# Reshaping a three-helix minibinder against the N4 gp14-like protein

Target, the N4 gp14-like protein: METNHMVFVFGSNNAGIHGAGAALYARNNKGAEMGVGEGPTGMSYALPTKYRAHGGRLVTCHISDVAKAVQRFMDFAKEHSYMSFQVTRIGCGLAGFHDSDIAPLFQAAPDNCYFSEAWKPWLKPTAKYWGNE

Starting minibinder, the first template: MAKNLSLSEYQELERLVIRLRNAKSPEELVEAYRAIRAFYREHGMGMNKAEMIEYVRYYVDPDELAILAKQ

Predicted structure:
Amino acid sequence: METNHMVFVFGSNNAGIHGAGAALYARNNKGAEMGVGEGPTGMSYALPTKYRAHGGRLVTCHISDVAKAVQRFMDFAKEHSYMSFQVTRIGCGLAGFHDSDIAPLFQAAPDNCYFSEAWKPWLKPTAKYWGNE
Amino acid sequence: MAKNLSLSEYQELERLVIRLRNAKSPEELVEAYRAIRAFYREHGMGMNKAEMIEYVRYYVDPDELAILAKQ
């Protein structure tokens, strides 16, 4: 499936330090902005899974905080039905979550959201997919 | 200058950063750090020592950062 028209949804930290993985890809290719840790910029949406601790080091959020950020994203997606969202495997890189921890949080996603095929075991039969990454 | 790295290539970099974060010895730490530097150099995005230290500070603790600053 072609994804060039989709908003790229990636796992971020709350300080907007987009330094590796999908976040750096988004910074260089999708209009993600340094210093913006949540919400849409350019053709991207930052979904926070990490925070900057008082010592400056990036630390993984509790799953309950990630769930709240996922809900905020899904509300945004529902409010912007004219957009299509390419949802990556949020939190499954540096944040260290397993697919089984995160994918279930997206079960109520609106129909303009497309997921990695890796998440099929945890999503509705009607879910849509953009690819395998 | 724009770099045409794929999502997969940025995920490769992320795996190196995870190795850095998870290093269990000074040797493993330095090896992961050097792998990150090599990745950036290989793709025409090389950083000097000061830039590399500012990059890795988000992923290591202060004692580890001090070790890397001596490299």
């Amino acid at each position: 499936m072609e994804t060039n028209h989709m908003v790229f949804v990636f796992g971020s930290n709350n300080a907007g330090i987009h330094g590796a993985g999908a976040a750096l890809y988004a910074r260089n290719n999708k209009g993600a902005e340094m210093g913006v840790g949540e919400g849409p910029t350019g053709m991207s949406y930052a979904l926070p899974t990490k925070y900057r601790a008082h010592g400056g080091r990036l630390v993984t959020c509790h799953i309950s905080d990630v769930a709240k950020a996922v809900q905020r994203f899904m509300d945004f997606a529902k409010e912007h039905s004219y957009m299509s969202f390419q949802v990556t495997r949020i939190g499954c890189g540096l944040a260290g979550f397993h697919d089984s921890d995160i994918a279930p949080l997206f079960q109520a996603a609106p129909d303009n959201c497309y997921f990695s095929e890796a998440w099929k075991p945890w999503l509705k039969p009607t879910a849509k997919y953009w690819g395998n990454e | 200058m724009a770099k045409n790295l794929s999502l997969s290539e940025y995920q490769e970099l992320e795996r190196l950063v995870i190795r850095l974060r998870n290093a269990k010895s000074p040797e493993e730490l330095v090896e992961a750090y050097r792998a990150i530097r090599a990745f950036y150099r290989e793709h025409g995005m090389g950083m000097n020592k000061a830039e590399m230290i500012e990059y890795v500070r988000y992923y290591v603790d202060p004692d580890e950062l001090a070790i890397l600053a001596k490299q």

Both the structures and the verdicts on binding below are computed, the verdicts being derived from the interfaces of predicted complexes; nothing here was measured.

## Step 1: Y10->N + Y59->L

Once Y10->N + Y59->L was made, the interaction with the target was predicted to be severely undermined. In the template, Y10 sat on the binder's helix 1 and packed on the target's G21, L24, Y25 and N28. Its side chain also hydrogen-bonded to N28, and its backbone to the backbone of G21. Y59, on helix 3, packed on the target's L94. The variant's pose was too uncertain for its new contacts to be read. Asparagine is polar but has no aromatic ring, which probably suits the L24 and Y25 surface poorly. The two mutations were not separated, and the template stayed as it was.

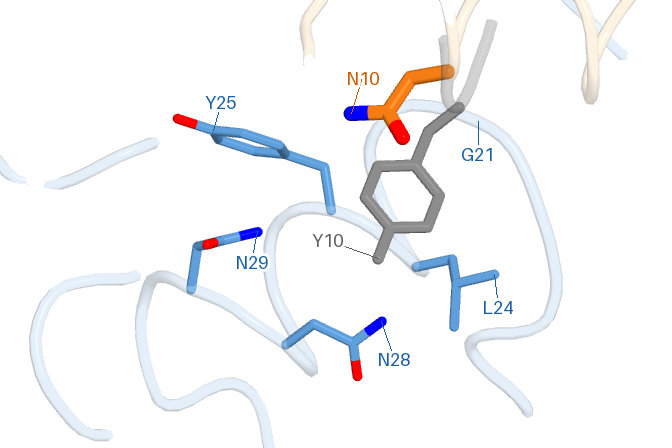
Y10->N laid onto the earlier design's pose, with the old side chain in gray, the new one in orange and target residues including G21, L24, Y25 and N28 in blue. Here and below, any dashes link polar atoms that lie close in one sampled model; the discussion ignores those that don't recur across predictions.

## Step 2: S8->Y + Y10->K

If the binder underwent S8->Y + Y10->K, its complex with the target was predicted to form far less readily. S8, on helix 1, had made only marginal contact with the target's E133, so little was at stake there in the template. Y10 was again the residue with the larger role, against G21, L24, Y25 and N28. No trustworthy placement emerged for either new side chain. Lysine brings a positive charge and no ring, a likely poor exchange beside L24 and Y25, though the tyrosine at position 8 may have contributed. The template was kept.

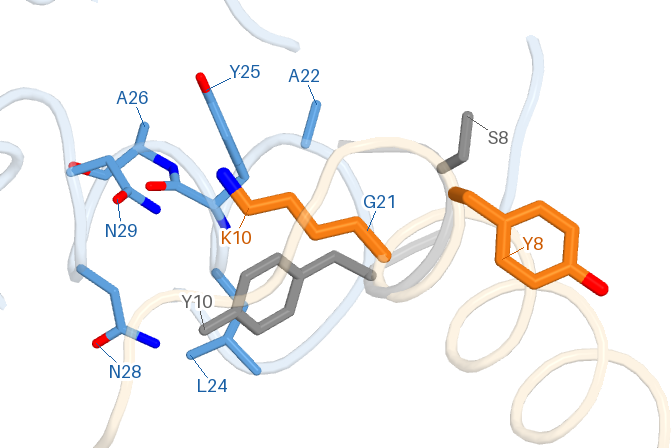
Y10->K and S8->Y laid onto the earlier design's pose, near the target's G21, L24, Y25 and N28.

## Step 3: L7->F + E14->V + Y55->L + Y59->M

With L7->F + E14->V + Y55->L + Y59->M applied to the binder, binding was predicted to go down sharply. On helix 1, L7 had packed on the target's F8, A22, Y25 and E133, while E14 had packed on G21, G93 and L94 and hydrogen-bonded through its side chain to the backbone of L94. On helix 3, Y55 had packed on G19 and hydrogen-bonded to its backbone, and Y59 had packed on L94. The predicted pose was unreliable at all four positions. Valine and leucine cannot replace the side-chain hydrogen bonds of E14 and Y55, which may be part of the cost. The template did not change.

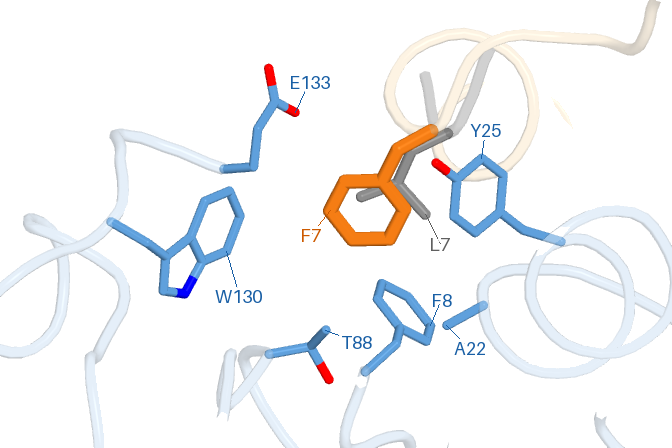
L7->F beside the target's F8, A22, Y25 and E133.

## Step 4: S8->A + Y58->T

The S8->A + Y58->T variant's predicted affinity for the target was maintained, at about the template's level. Y58, on helix 3, had packed on the target's I17 and L58 and paired backbone to backbone with L58. T58 kept that pairing and the packing on L58 but lost I17. A8 made no lasting contact, a small change from serine's marginal one. Elsewhere, Y59 gained packing on the target's L58, while V17 lost its packing on L94 and R21 its hydrogen bond to the L94 backbone. Because the pairing at position 58 belongs to the backbone, it could plausibly survive a change of side chain. With no gain, the template stayed.

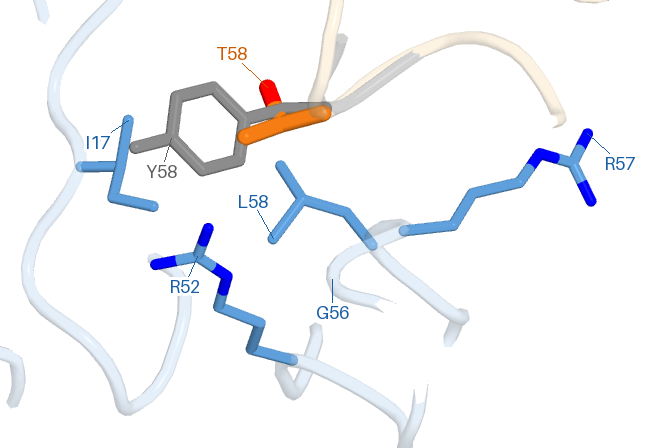
Y58->T beside the target's I17, R52 and L58.

## Step 5: L7->F + R21->M

Entered as a variant, L7->F + R21->M was predicted to be roughly neutral for binding. F7 still packed on the target's F8, Y25 and E133, losing only A22. R21, also on helix 1, had packed on L94 and hydrogen-bonded to its backbone; M21 merely grazed K50 and L94. Y10 lost its packing on G21 and the backbone pairing there, and E14 its hydrogen bond to L94, while the binder's D61 gained a salt bridge with the target's R57. An aromatic ring at position 7 seems compatible with F8 and Y25, and the other gains and losses may have roughly cancelled. The template was unchanged.

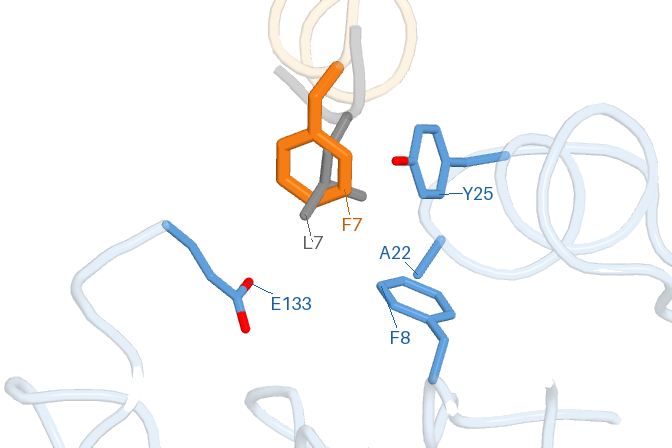
L7->F beside the target's F8, A22, Y25 and E133.

## Step 6: Y10->V + V17->I

Carrying Y10->V + V17->I, the binder was predicted to attach to the target far less firmly. This time the pose could be read. V10 still packed on G21, L24 and Y25, but the contacts with N28 and the backbone pairing with G21 were gone. I17 packed on L94 just as V17 had. L7 lost F8 and A22, and Y59 lost L94; a new salt bridge between the binder's D61 and the target's R57 did not make up for this. Valine is small and cannot hydrogen-bond through its side chain, so it probably could not stand in for tyrosine. The template remained in place.

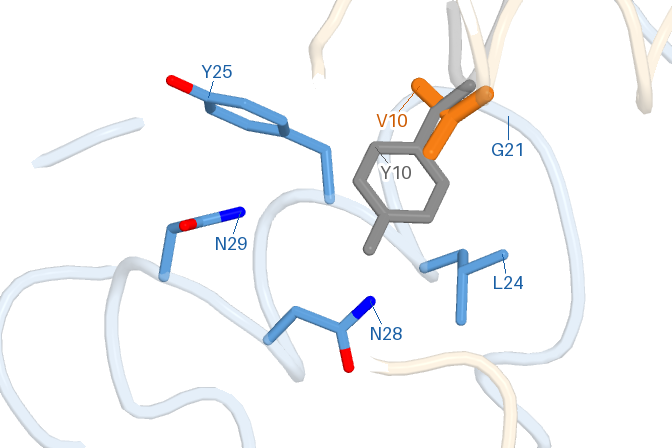
Y10->V beside the target's G21, L24, Y25 and N28.

## Step 7: Y58->K + Y59->H

Once Y58->K + Y59->H was made, the interaction with the target was predicted to be badly undermined. These neighbors on helix 3 had faced different parts of the target: Y58 packed on I17 and L58, Y59 on L94. Neither replacement could be placed with confidence. A charged lysine is a likely mismatch for the greasy I17 and L58, but the histidine next door could share the blame. The template carried on unaltered.

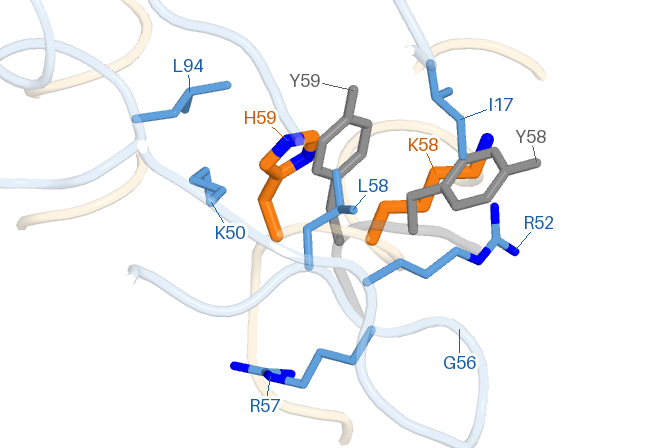
Y58->K and Y59->H near the target's I17, R52, L58 and L94.

## Step 8: L7->Y + Y58->L

If the binder underwent L7->Y + Y58->L, its complex with the target was predicted to form more readily. Y7 packed on F8, Y25 and E133, giving up only A22. L58 kept everything Y58 had: packing on the target's I17 and L58, and the backbone pairing with L58. Elsewhere, M1 began packing on L24 and N28, and Y10 added a hydrogen bond to N29. A plausible reading is that tyrosine offers a ring to F8 and Y25 while its hydroxyl tolerates the polar surroundings of E133. The share of each mutation is unknown. Both were carried forward into the new template.

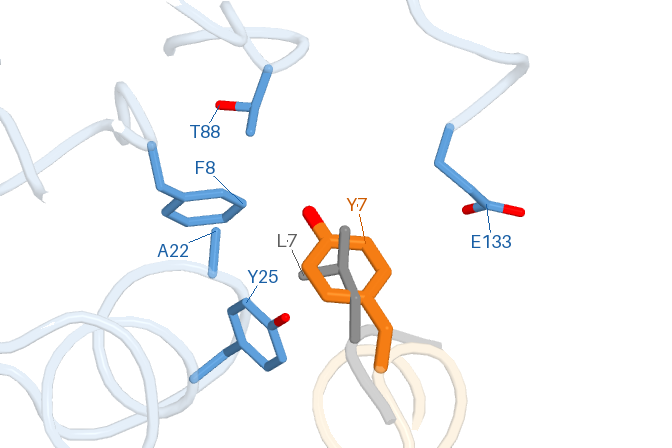
L7->Y beside the target's F8, A22, Y25 and E133.

## Step 9: Y55->D + Y59->D

With Y55->D + Y59->D applied to the binder, binding was predicted to fall steeply. Y55 had packed on G19 and hydrogen-bonded to its backbone, and Y59 had packed on L94. The variant gave no dependable view of either aspartate. Swapping two large aromatic side chains for short, negatively charged ones probably removed packing that aspartate cannot restore, above all against the nonpolar L94. The template from step 8 stood.

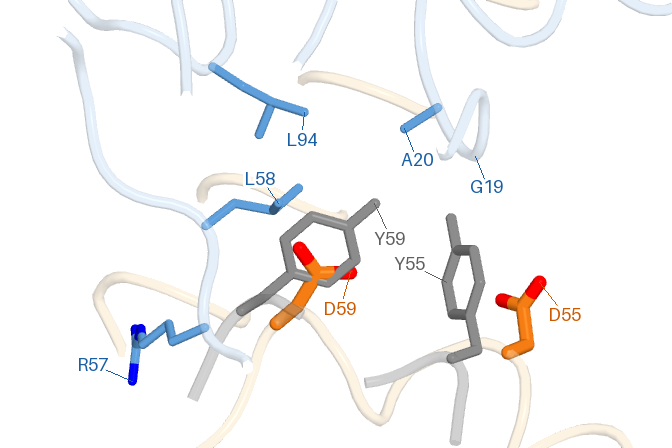
Y59->D and Y55->D near the target's G19, A20, L58 and L94.

## Step 10: Q11->M + L13->A + I18->M + L58->F

The Q11->M + L13->A + I18->M + L58->F variant's predicted affinity for the target decreased greatly. On helix 1, Q11 had hydrogen-bonded to the backbone of A22; M11 packed on G21 and A22 instead. L13 had packed on A20, and A13 had no lasting contact. M18 kept I18's packing on G93 and L94, and F58 kept all of L58's contacts. Y10 lost its backbone pairing with G21 and its bond to N29, and Y55 its hydrogen bond to G19. Methionine cannot replace glutamine's side-chain hydrogen bond, a possible contributor among four mutations. The template was retained.

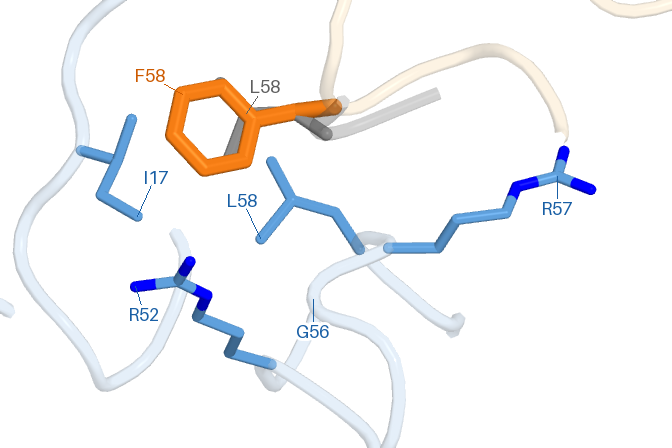
L58->F beside the target's I17, R52 and L58.

## Step 11: Q11->F + Y59->R

Entered as a variant, Q11->F + Y59->R was predicted to be strongly destabilizing for binding. Q11 had supplied its hydrogen bond to the A22 backbone and Y59 its packing on L94. The new contacts could not be judged from so doubtful a pose. Phenylalanine cannot make glutamine's hydrogen bond, and arginine puts a charge where a ring had met a leucine; either could have hurt. The template held.

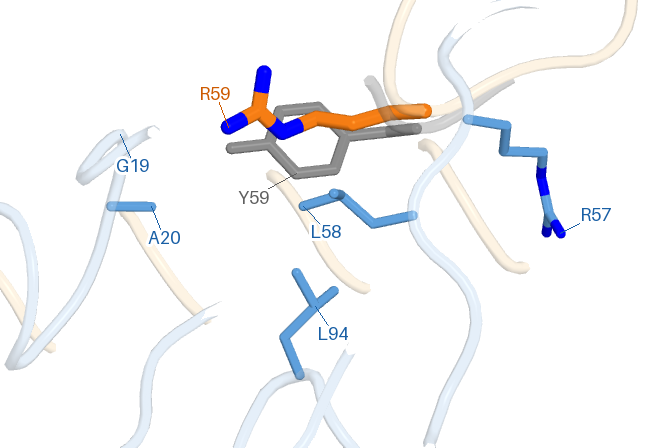
Y59->R laid onto the earlier design's pose, near the target's G19, R57, L58 and L94.

## Step 12: Y10->L + V17->I + I18->L + L58->Q

Carrying Y10->L + V17->I + I18->L + L58->Q, the binder was predicted to attach to the target much less firmly. Y10 by now hydrogen-bonded to both N28 and N29, besides packing on G21, L24 and Y25. V17 and I18 packed on L94, with I18 also reaching G93, and L58 packed on the target's I17 and L58. None of the four replacements settled into a credible position. Leucine can pack but cannot hydrogen-bond to the two asparagines, and that loss may have mattered most. The template was not replaced.

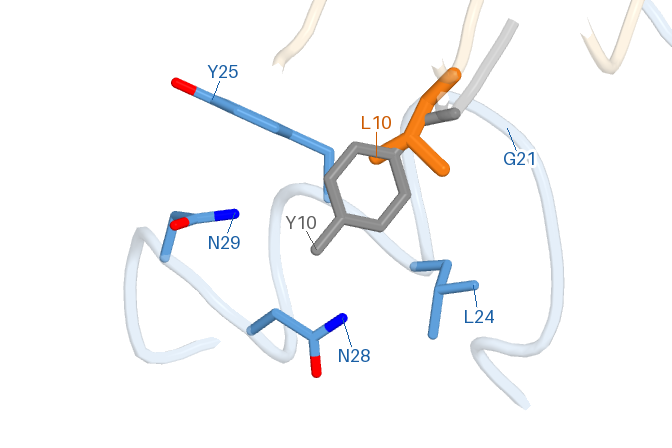
Y10->L near the target's L24, Y25, N28 and N29.

## Step 13: E9->D + L13->N + R21->L + F39->W

Once E9->D + L13->N + R21->L + F39->W was made, the interaction with the target was predicted to be strengthened. N13 exchanged packing on A20 for a side-chain hydrogen bond to the backbone of G21. On helix 2, F39 had been idle, whereas W39 packed on L24, and nearby Y40 gained packing on L24 and a hydrogen bond to the G19 backbone. L21 only brushed L94, giving up R21's hydrogen bond there but also its like-charge closeness to the target's R57. Position 9 touched nothing before or after. Y59 gained packing on the target's L58, while M1 lost L24 and Y10 lost its packing and backbone pairing at G21. Tryptophan's large nonpolar surface plausibly suits L24, but no single mutation can be credited. All four were carried forward.

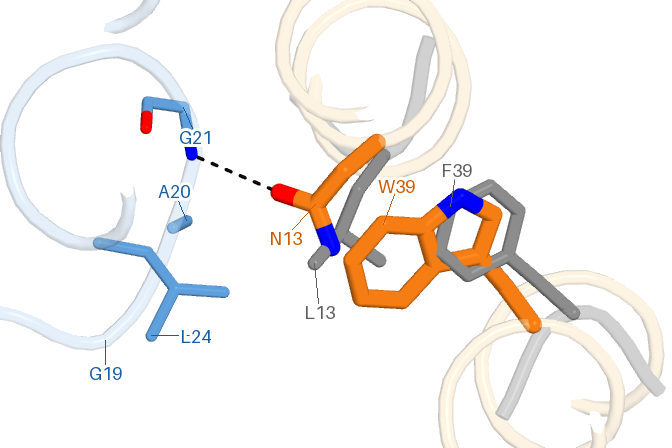
L13->N and F39->W beside the target's G19, A20, G21 and L24.

## Step 14: Y55->T + L58->Y

If the binder underwent Y55->T + L58->Y, its complex with the target was predicted to form less readily. T55 scarcely met G19, where Y55 had both packed and hydrogen-bonded. Y58, a return to the starting residue, kept L58's contacts and added packing on R52. Y7 gained A22 and E14 gained G93, but Y10 lost its bond to N29. Threonine has a hydroxyl but is much smaller than tyrosine, so the loss at position 55 is the likelier cause, though not an isolated one. The template stayed put.

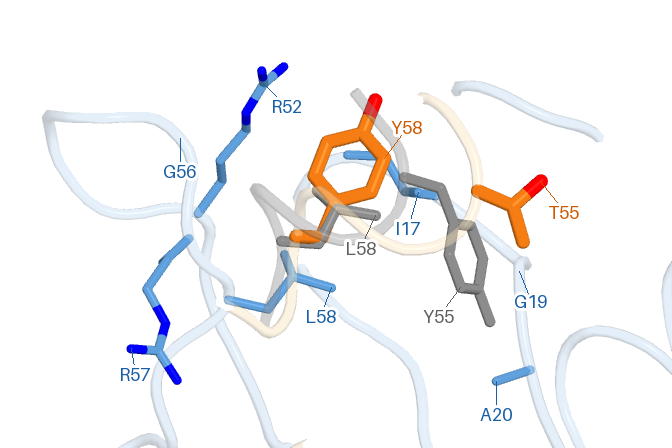
L58->Y and Y55->T beside the target's I17, G19, R52 and L58.

## Step 15: L21->M + Y40->E + R57->M + L58->A

With L21->M + Y40->E + R57->M + L58->A applied to the binder, binding was predicted to drop heavily. E40 lost both the packing on L24 and the hydrogen bond to G19. A58 kept the backbone pairing and packing on the target's L58 but no longer reached I17. Positions 21 and 57 had touched the target only lightly, and still did. Y10 again lost N29, while Y7 gained A22 and E14 gained G21 and G93. Glutamate has a charge and no ring, so it probably served L24 badly. The template was left alone.

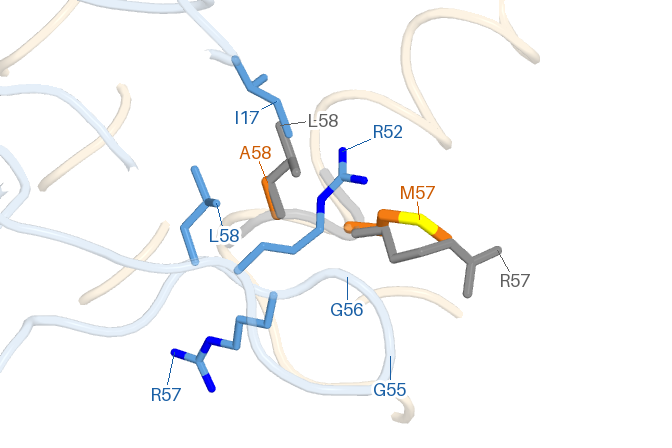
L58->A and R57->M beside the target's I17, R52, G56 and L58.

## Step 16: E14->V + Y59->F

The E14->V + Y59->F variant's predicted affinity for the target decreased markedly. V14 packed on G21, G93 and L94, more than E14's L94 alone. F59 only skimmed R57, L58 and L94, where Y59 had packed on L58. N13 gained A20 and I18 lost G93. Losing tyrosine's hydroxyl may have weakened position 59, but these contacts do not account for so large a drop. The template was kept.

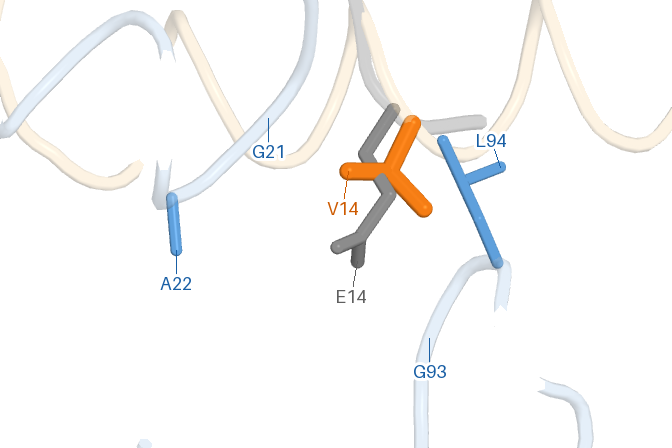
E14->V beside the target's G21, A22, G93 and L94.

## The best design

The strongest prediction belonged to the design from step 13, much better than the start. It combines L7->Y, E9->D, L13->N, R21->L, F39->W and Y58->L.

Final design: MAKNLSYSDYQENERLVIRLLNAKSPEELVEAYRAIRAWYREHGMGMNKAEMIEYVRLYVDPDELAILAKQ

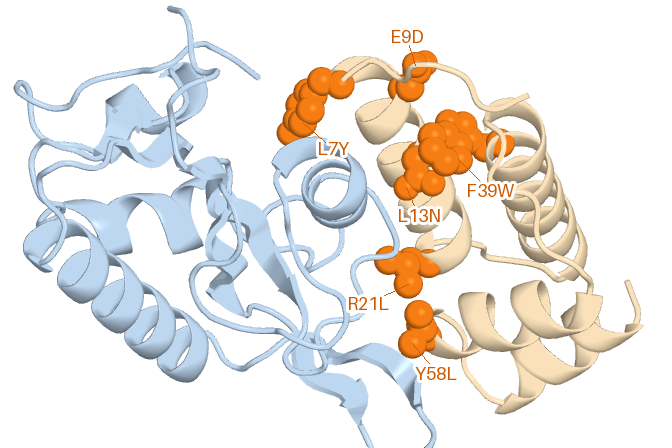
The whole final complex, with the target in pale blue, the binder in pale orange and the side chains that differ from the start as orange spheres.

## What this target wants from a binder

The predictions favor a tyrosine at position 10, facing L24, Y25, N28 and N29: asparagine, lysine, valine and leucine all did much worse, though always alongside other mutations. Position 7 favors an aromatic residue against F8 and Y25. Tyrosine was part of a gain, and phenylalanine was tolerated in one of its two combinations.

On helix 3, keep Y55 for G19 and Y59 for L58 and L94; every variant replacing either did worse, again in company. Position 58 meets I17 and L58. Leucine sits in the best design and threonine was once tolerated, whereas lysine, glutamine and alanine belonged to much weaker variants. Phenylalanine did too, despite keeping its contacts, so bulk there remains an open question.

Around L24, G19 and G21, the best design uses W39, Y40 and N13, a mix of broad nonpolar surface and hydrogen bonding. At the G93 and L94 loop, keeping E14, V17 and I18 is the cautious choice, since variants changing them did much worse without showing which change was at fault. Above all, avoid putting charge or small side chains where an aromatic residue meets this surface, and avoid trading away side-chain hydrogen bonds for packing alone.